Scientist: The starting design is an antibody Fv, and its target is a DUF406 family protein from Glaesserella parasuis.

Target: MSECNSSSCCSIDVGTIIDNSDCAVNFTQLYTTKAEAEDALAFLTSKARSTESEPCEITSEIISTENGFQLTACFKFSYQVESMIFELGMR

Starting design: VH: QVQLVQSGAEVKKPGASVKVSCKASGYTFTDSLMHWVRQAPGQGLEWVGWIIPEDGATFYAQKFRGRVTMTRDTSISTAYMELSRLRSDDTAVYYCARAGGGDGGLWDVLDPWGRGTLVTVSS VL: QAVLTQPPSVSGAPGQRVTISCTGSSSNIGGGKFVHWYQQLPGTAPKLLIYENNQRPSGVPDRFSGSKSGTSASLAITGLQAEDEADYYCQSREGKELALVFGGGTQLTVL

Folding the sequences together gives this model.
């Protein structure tokens, strides 16, 4: 996921929100089963949909490895504060 | 459990400022947004804004922009709301509320709430 | 006025069913945004009652339920009890903004 950046990222010009260069969130995690990786992706997708003001662009893949199933996902939001809120929800 | 302990009641004159504190315990302070909501006597709930404690980013309701400032001190797990140029119609109970809900860290769900801080503005 | 419209008051007898409506617009409830509900007992802070339209947090009895359709949401309370006498608020998110909006509140009286 070398291109997990937003090409168009708006800051909300209210409060103390500071423009940064990245409205995109990269996620990578290894899971024991494919079902667990799929469940994690579904969870993250639901969180992104609850945070977005305009449709979040989601790209993902699940790769079988000798150590399990690796989920790699990229969540591109329209606004920087949305990516910040989304990252809090991943914890 | 999760507790939000707010500072005591304040009495202010018009034109003054007030700063209300909200000390969090029972969870990792930097993992959830903190909201502020007020309620004038006999009135409904009015959202004031939120802060992301990890980096201090804020978002204020349009009505309060230019008069409200939300800050935090992560070393003592405490959020603050300061309202300036007070008017009599700013008399209200001011609540802090953690973003949360059920089993998820939902940013737009308020759970739990502090007990509130009464701010009275009178001349 | 409030962005979300609730009836100012409703009443019911013990054991009865009451509903509290919450009407929004295409920019909030009608735009796929969640509705959450809070109960405020007299002299106390609000408490989360229903989140994400119809989910009950732990400790909330199943006689409280929520639903959403179109631009409106509804809170239903069955088996009404005296301790349900409180103010009830719906809450959602406004449009493209990361702002919260509340309903005007509904005072429930148990007769």
């Amino acid at each position: 996921m070398s291109e997990c950046n937003s090409s168009s990222c708006c800051s909300i010009d209210v409060g103390t929100i500071i423009d940064n260069s990245d409205c995109a969130v990269n996620f990578t995690q290894l899971y024991t089963t494919k079902a667990e990786a799929e469940d994690a992706l579904a969870f993250l997708t639901s969180k992104a949909r609850s945070t977005e003001s305009e449709p979040c662009e989601i790209t993902s893949e699940i790769i079988s490895t000798e150590n399990g199933f690796q989920l790699t996902a990229c969540f591109k939001f329209s606004y920087q504060v949305e990516s910040m809120i989304f990252e809090l929800g991943m914890r | 459990q999760v507790q939000l302990v707010q500072s005591g009641a304040e009495v202010k004159k018009p034109g003054a400022s007030v700063k209300v504190s909200c000390k969090a315990s029972g969870y990792t302070f930097t993992d959830s947004l903190m909201h502020w909501v007020r309620q004038a006597p006999g009135q409904g709930l009015e959202w004031v804004g939120w802060i992301i404690p990890e980096d201090g980013a804020t978002f204020y309701a349009q009505k309060f922009r230019g008069r409200v400032t939300m800050t935090r001190d992560t070393s003592i797990s405490t959020a603050y709301m300061e309202l300036s140029r007070l008017r009599s119609d700013d008399t209200a109970v001011y609540y802090c509320a953690r973003a949360g809900g059920g089993d998820g860290g939902l940013w737009d769900v308020l759970d739990p709430w502090g007990r509130g801080t009464l701010v009275t503005v009178s001349s | 006025q409030a962005v979300l419209t609730q009836p100012p008051s409703v009443s019911g007898a013990p054991g009865q069913r009451v509903t509290i409506s919450c009407t929004g617009s295409s920019s909030n409830i009608g735009g796929g945004k969640f509705v959450h509900w809070y109960q405020q007992l007299p002299g106390t802070a609000p408490k989360l009652l229903i989140y994400e339209n119809n989910q009950r947090p732990s400790g909330v009895p199943d006689r409280f339920s929520g639903s959403k359709s179109g631009t409106s949401a509804s809170l239903a309370i069955t088996g009404l009890q005296a301790e349900d006498e409180a103010d009830y608020y719906c809450q959602s998110r406004e449009g493209k903004e990361l702002a919260l909006v509340f309903g005007g509140g509904t005072q429930l009286t148990v007769l």

HC and LC mark the antibody's heavy and light chains, each numbered sequentially. How does it sit on the target?

Colleague: It has no reliable placement. Every structure and effect here is computed, with no binding measurements behind it. Each round makes a change to the reference, the best design so far.

Scientist: What does LC K96S, in CDR-L3, do?

Colleague: Predicted binding is about the same. Neither lysine nor serine gives a trustworthy pose, so there are no contacts to interpret, and lysine stays.

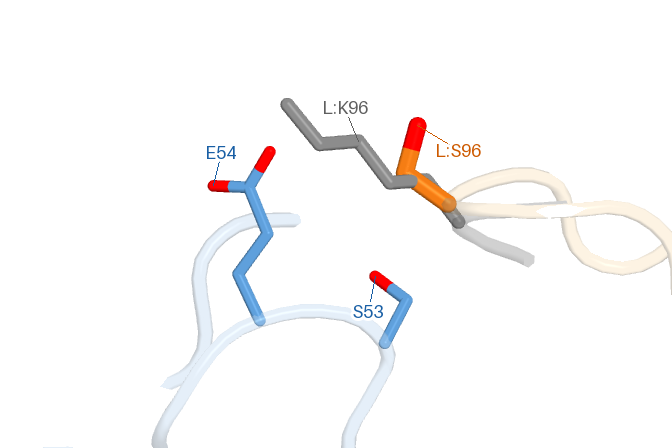
LC K96S with target Ser53 and Glu54, showing the old side chain in gray, the new in orange and target residues in blue. In every panel, a dashed line is a polar contact in that particular model; a bond that most other predictions lack is treated as absent in the text.

Scientist: And HC D55Y, in CDR-H2?

Colleague: Predicted binding is stronger, and this becomes the reference. The antibody now takes a defined position, with HC Tyr55 against Met84 on a target helix. An aromatic ring probably suits that nonpolar side chain better than a charged aspartate does.

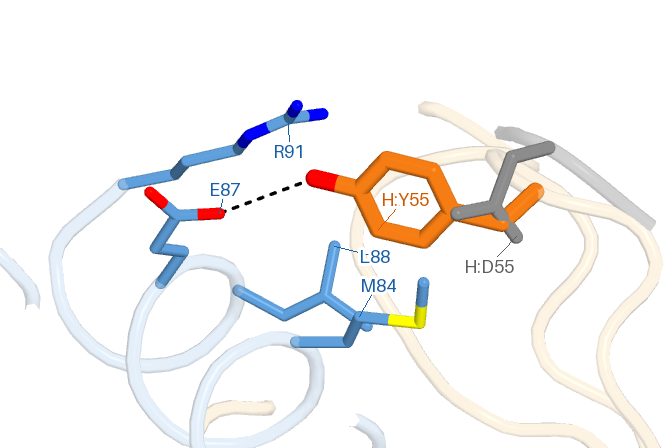
HC D55Y with target Met84, Glu87, Leu88 and Arg91.

Scientist: What about HC Y55M at the same position?

Colleague: The modelled interaction gets weaker, so tyrosine stays. Methionine also rests against target Met84, which suggests that a broad, rigid ring offers something a flexible chain lacks.

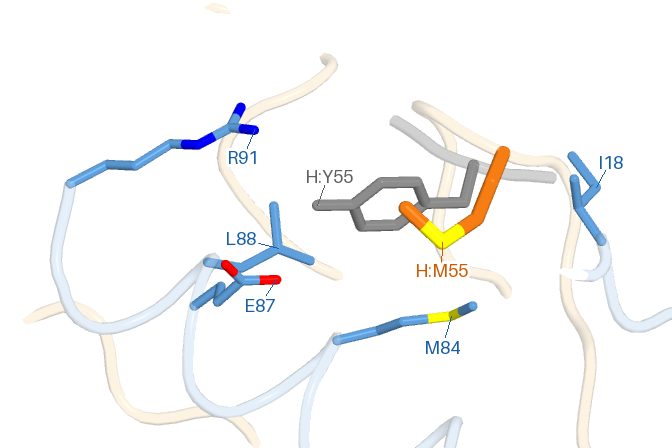
HC Y55M with target Ile18, Met84, Glu87, Leu88 and Arg91.

Scientist: How does HC D103Y fare in CDR-H3?

Colleague: The prediction is level, and aspartate remains. It only grazes target Lys47, while tyrosine finds no lasting partner. The HC Gly104 backbone gains a hydrogen bond to that lysine, without evident benefit.

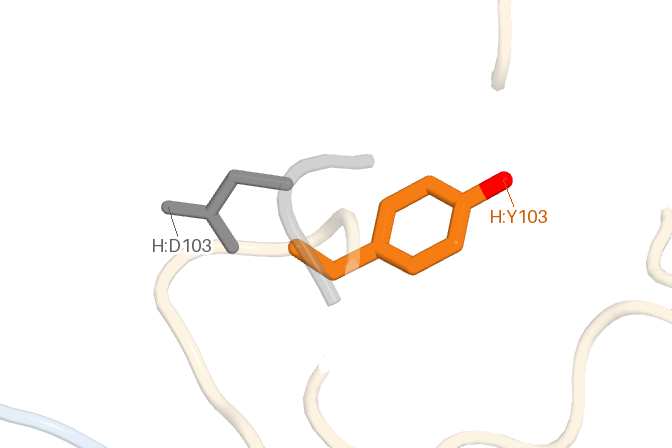
HC D103Y, with the old binder overlaid on the new pose.

Scientist: And HC D108N, in the same loop?

Colleague: Predicted binding holds steady, so the reference stands. Neither residue touches the target consistently, which may be why the charge matters little.

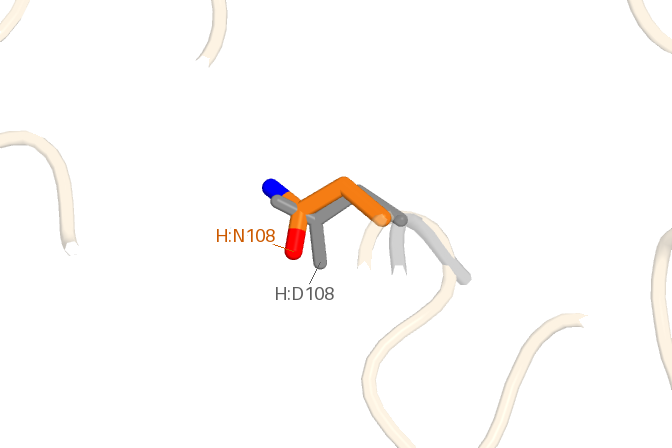
HC D108N, with no target residue near enough to draw.

Scientist: What happens with HC A57L, in CDR-H2?

Colleague: There is no clear predicted gain or loss, so alanine stays. It brushes target Thr16 and Ile18, whereas leucine leans on target Met84. HC Tyr55 already covers that methionine, so more packing may add little.

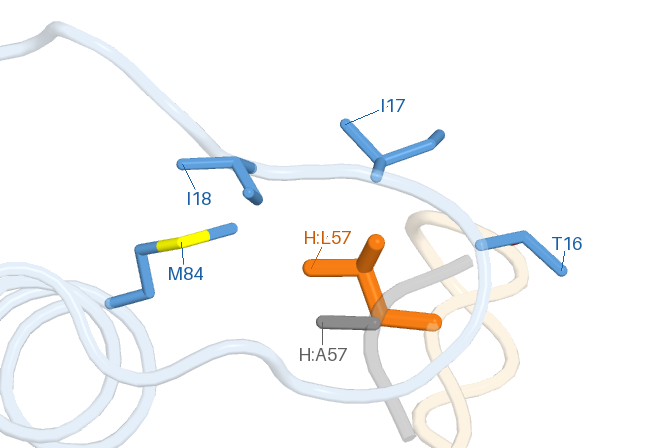
HC A57L with target Thr16, Ile17, Ile18 and Met84.

Scientist: What does HC G105D do in CDR-H3?

Colleague: The modelled interaction is much the same, and glycine is kept. Its backbone hydrogen bond to target Lys47 gives way to faint aspartate contacts with target Lys47 and Gly89, so that bond appears dispensable.

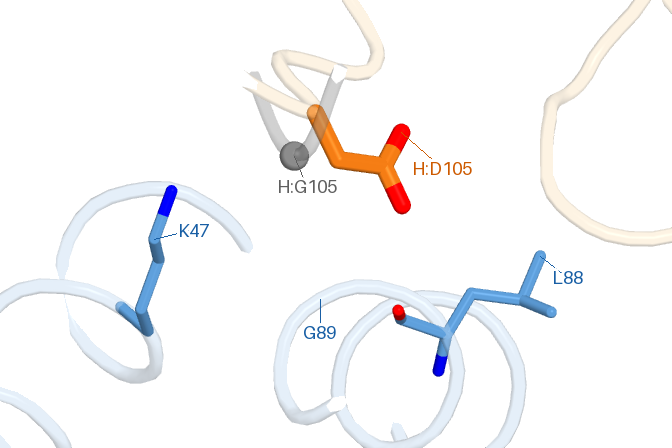
HC G105D with target Lys47, Leu88 and Gly89.

Scientist: And HC D31N, in CDR-H1?

Colleague: That is predicted to diminish binding and is dropped. Aspartate forms a salt bridge with target Arg91, while asparagine merely skims target Leu88. The two are similar in size, which points to the negative charge as the useful feature.

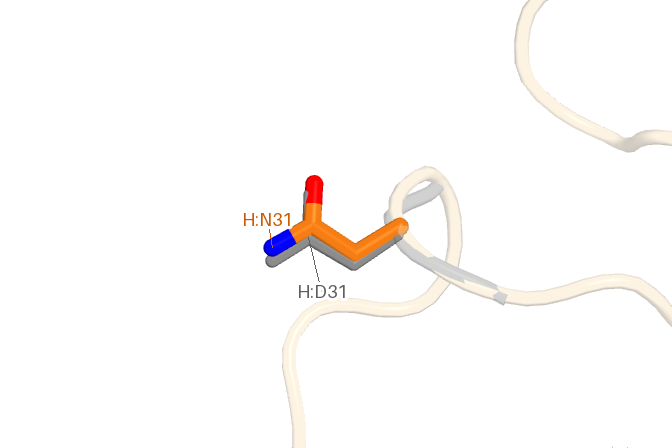
HC D31N, with the old binder superimposed on the new pose.

Scientist: Back in CDR-H2, what about HC Y55L?

Colleague: Predicted binding is weaker, so tyrosine stays. Its packing on target Met84 is replaced by an uncertain pose. With both leucine and methionine falling short, hydrophobicity alone seems insufficient here.

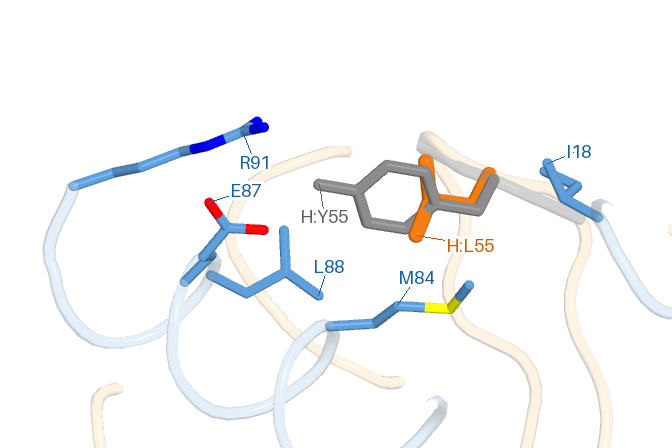
HC Y55L with target Ile18, Met84, Glu87, Leu88 and Arg91.

Scientist: How does the round with HC W107N, in CDR-H3, go?

Colleague: It is predicted to destabilize the complex, and tryptophan is retained. Tryptophan lies against target Ile85 and hydrogen-bonds to the backbone of target Ser50. Asparagine keeps only the packing, perhaps being too short to do both. Two new contacts fail to compensate: LC Lys96 hydrogen-bonds to target Tyr79, and LC Glu97 meets target Ile12.

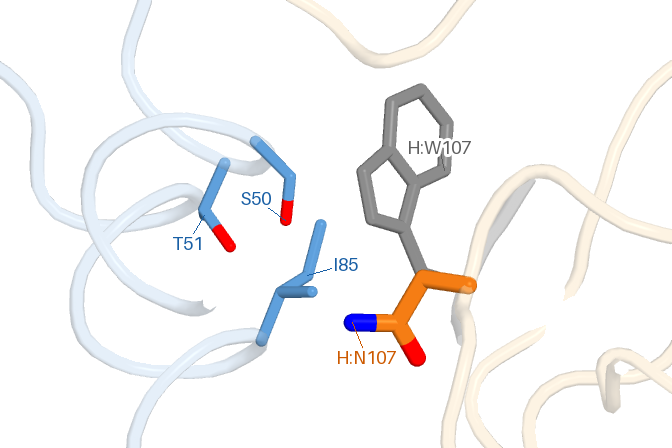
HC W107N with target Ser50, Thr51 and Ile85.

Scientist: And nearby, HC G105N?

Colleague: Predicted binding is essentially unchanged, leaving glycine in place. Asparagine preserves the backbone hydrogen bond to target Lys47, adds another to that lysine and fits against target Gly89. These extra contacts don't explain the flat result.

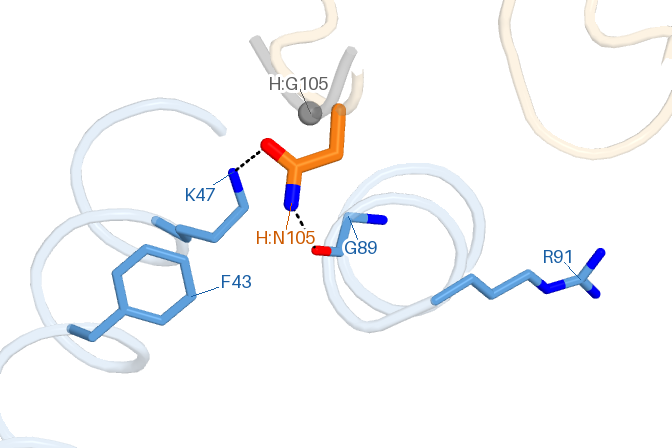
HC G105N with target Phe43, Lys47, Gly89 and Arg91.

Scientist: What comes of HC G56K, in CDR-H2?

Colleague: It is neutral in the prediction and isn't adopted. Both residues hydrogen-bond to target Thr16 through their backbone. HC Phe59 picks up packing on target Ile12, with no apparent payoff.

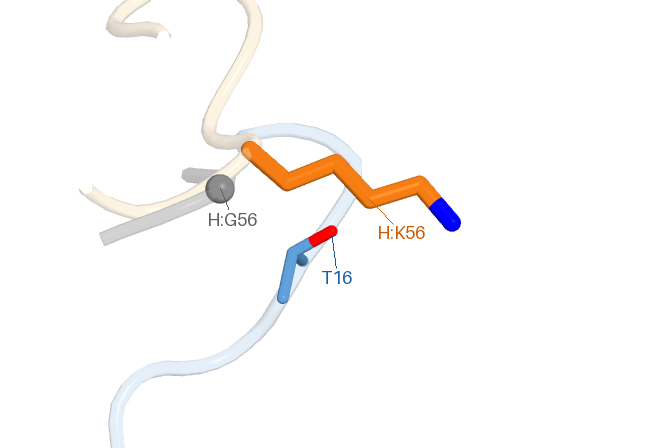
HC G56K with target Thr16.

Scientist: What about a smaller residue there, HC G56A?

Colleague: The modelled interaction again matches the reference, which keeps glycine. The bond to target Thr16 persists, and because it uses the backbone, the side chain probably matters little.

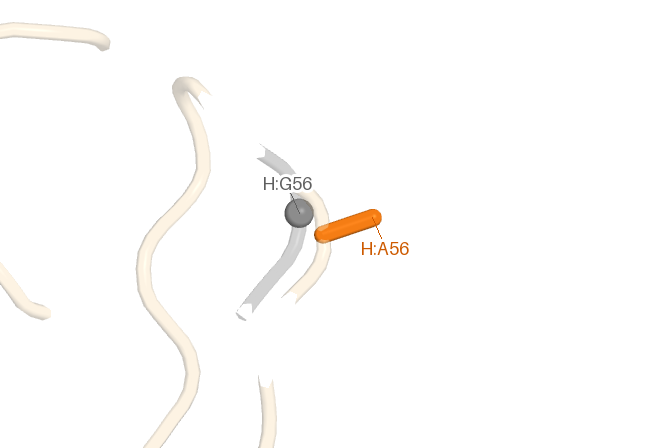
HC G56A, with no target residue within drawing distance.

Scientist: And HC L33V, in CDR-H1?

Colleague: Predicted binding stays level, and leucine remains. It presses on target Ile85, while the shorter valine hardly reaches target Ile85 and Leu88. New contacts may offset this: HC Ile52 settles against target Ile85, and the HC Gly104 backbone hydrogen-bonds to target Lys47.

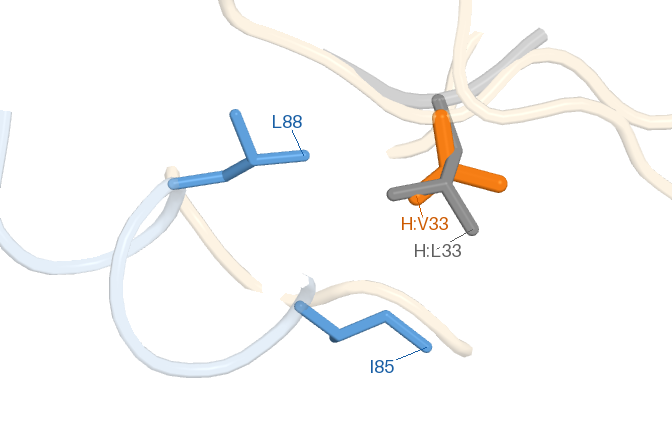
HC L33V with target Ile85 and Leu88.

Scientist: What does HC E54Q do in CDR-H2?

Colleague: It makes little predicted difference, so glutamate stays. Its packing and salt bridge with target Arg91 are lost, and glutamine only brushes target Leu88 and Arg91. This bridge seems less important than that of HC Asp31, though the contacts don't say why.

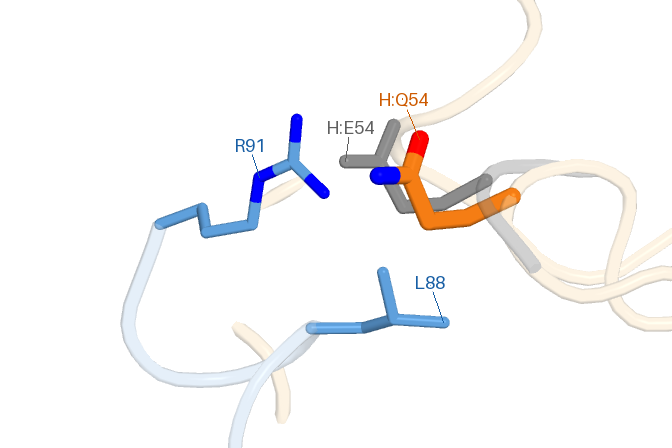
HC E54Q with target Leu88 and Arg91.

Scientist: How about LC G95S, in CDR-L3?

Colleague: That is a predicted gain, and it joins HC D55Y in the reference. Glycine has no persistent target contact, and serine just grazes target Ser53, too little to explain the result. Serine might restrict the loop's flexibility, but that is conjecture.

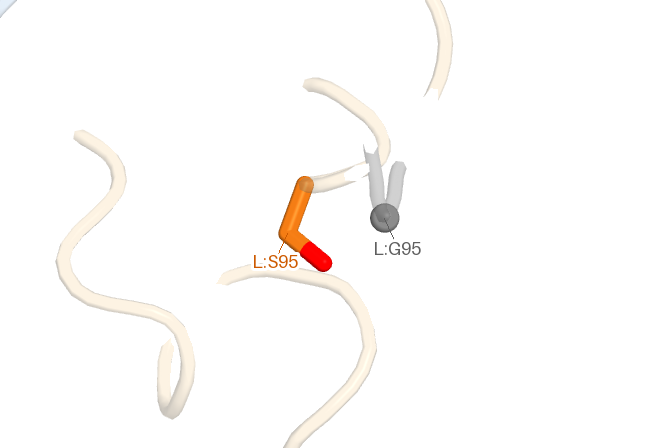
LC G95S, with no target residue close enough to show.

Scientist: And LC R93L, in the same loop?

Colleague: This is a predicted loss, so arginine stays. It hydrogen-bonds to target Ser53 and the backbone of target Ser50, Thr51 and Glu52, where a helix runs into a loop. Leucine's side chain cannot donate such bonds and scarcely meets Ser53. The pose shifts, and LC Lys33 loses its bond to the target Glu52 backbone, suggesting that arginine anchors this region.

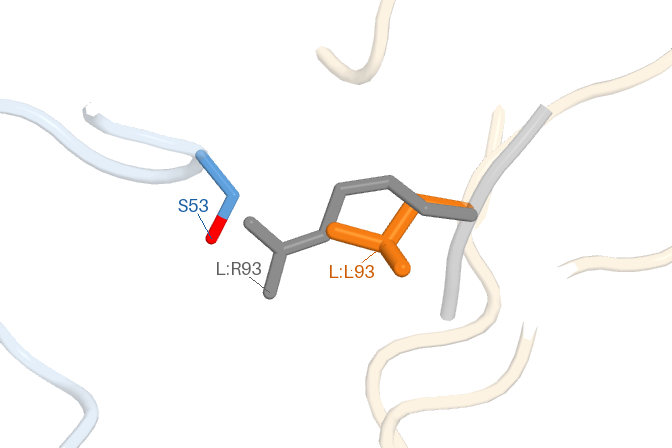
LC R93L with target Ser53, the old binder overlaid on the new pose.

Scientist: What about HC L106F, in CDR-H3?

Colleague: It is predicted to boost binding and enters the reference. Leucine makes only glancing contact with target Lys47, whereas phenylalanine nestles against target Lys47, Ile85, Phe86 and Gly89. The larger ring plausibly fills a space between these helical residues, using the lysine's nonpolar stem and the room left by glycine.

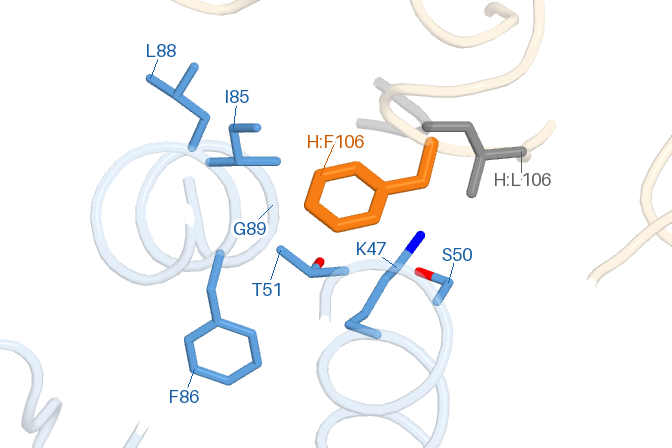
HC L106F with target Lys47, Ser50, Thr51, Ile85, Phe86, Leu88 and Gly89.

Scientist: Which design ranks highest overall?

Colleague: The one carrying HC D55Y/L106F and LC G95S. Its predicted binding is far stronger than the starting design's, and its interface is modelled with confidence.

Final design: VH: QVQLVQSGAEVKKPGASVKVSCKASGYTFTDSLMHWVRQAPGQGLEWVGWIIPEYGATFYAQKFRGRVTMTRDTSISTAYMELSRLRSDDTAVYYCARAGGGDGGFWDVLDPWGRGTLVTVSS VL: QAVLTQPPSVSGAPGQRVTISCTGSSSNIGGGKFVHWYQQLPGTAPKLLIYENNQRPSGVPDRFSGSKSGTSASLAITGLQAEDEADYYCQSRESKELALVFGGGTQLTVL

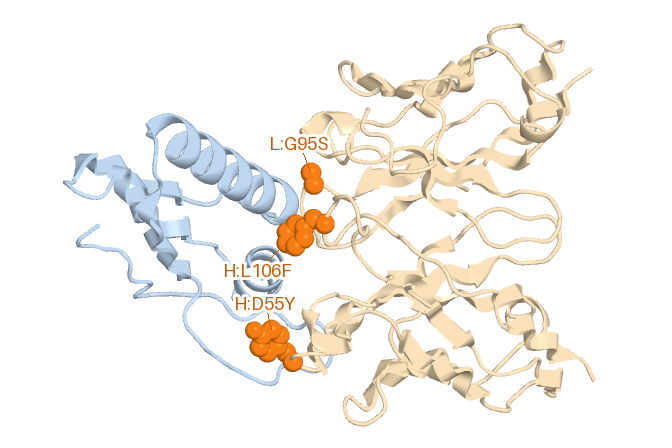
The whole final complex, with the target pale blue, the binder pale orange and side chains that differ from the start as orange spheres.

Scientist: So what does this target want from a binder?

Colleague: The predictions favor aromatic side chains on its nonpolar helical surface: HC Tyr55 on target Met84, HC Phe106 among target Lys47, Ile85, Phe86 and Gly89, and HC Trp107 spanning target Ile85 and the Ser50 backbone. HC Leu33, Trp50 and Ile52, together with LC Leu98, complete the hydrophobic cover over target Ile85.

Around that patch, they favor a negative charge at HC Asp31 for target Arg91, the hydrogen-bond donors of LC Arg93 for target Ser50 through Ser53, and serine over glycine at LC position 95. In the final model, LC Lys33 also bonds to the backbone of target Arg49 and Glu52, and LC Lys96 forms a salt bridge with target Glu54, though their individual worth is unsettled.

They disfavor replacing HC Tyr55 with methionine or leucine, swapping HC Trp107 or Asp31 for asparagine, and putting leucine in place of LC Arg93. The changes tried at HC positions 33, 54, 56, 57, 103, 105 and 108 leave predicted binding about the same, even where they add contacts, so a new contact alone is weak grounds for keeping a change.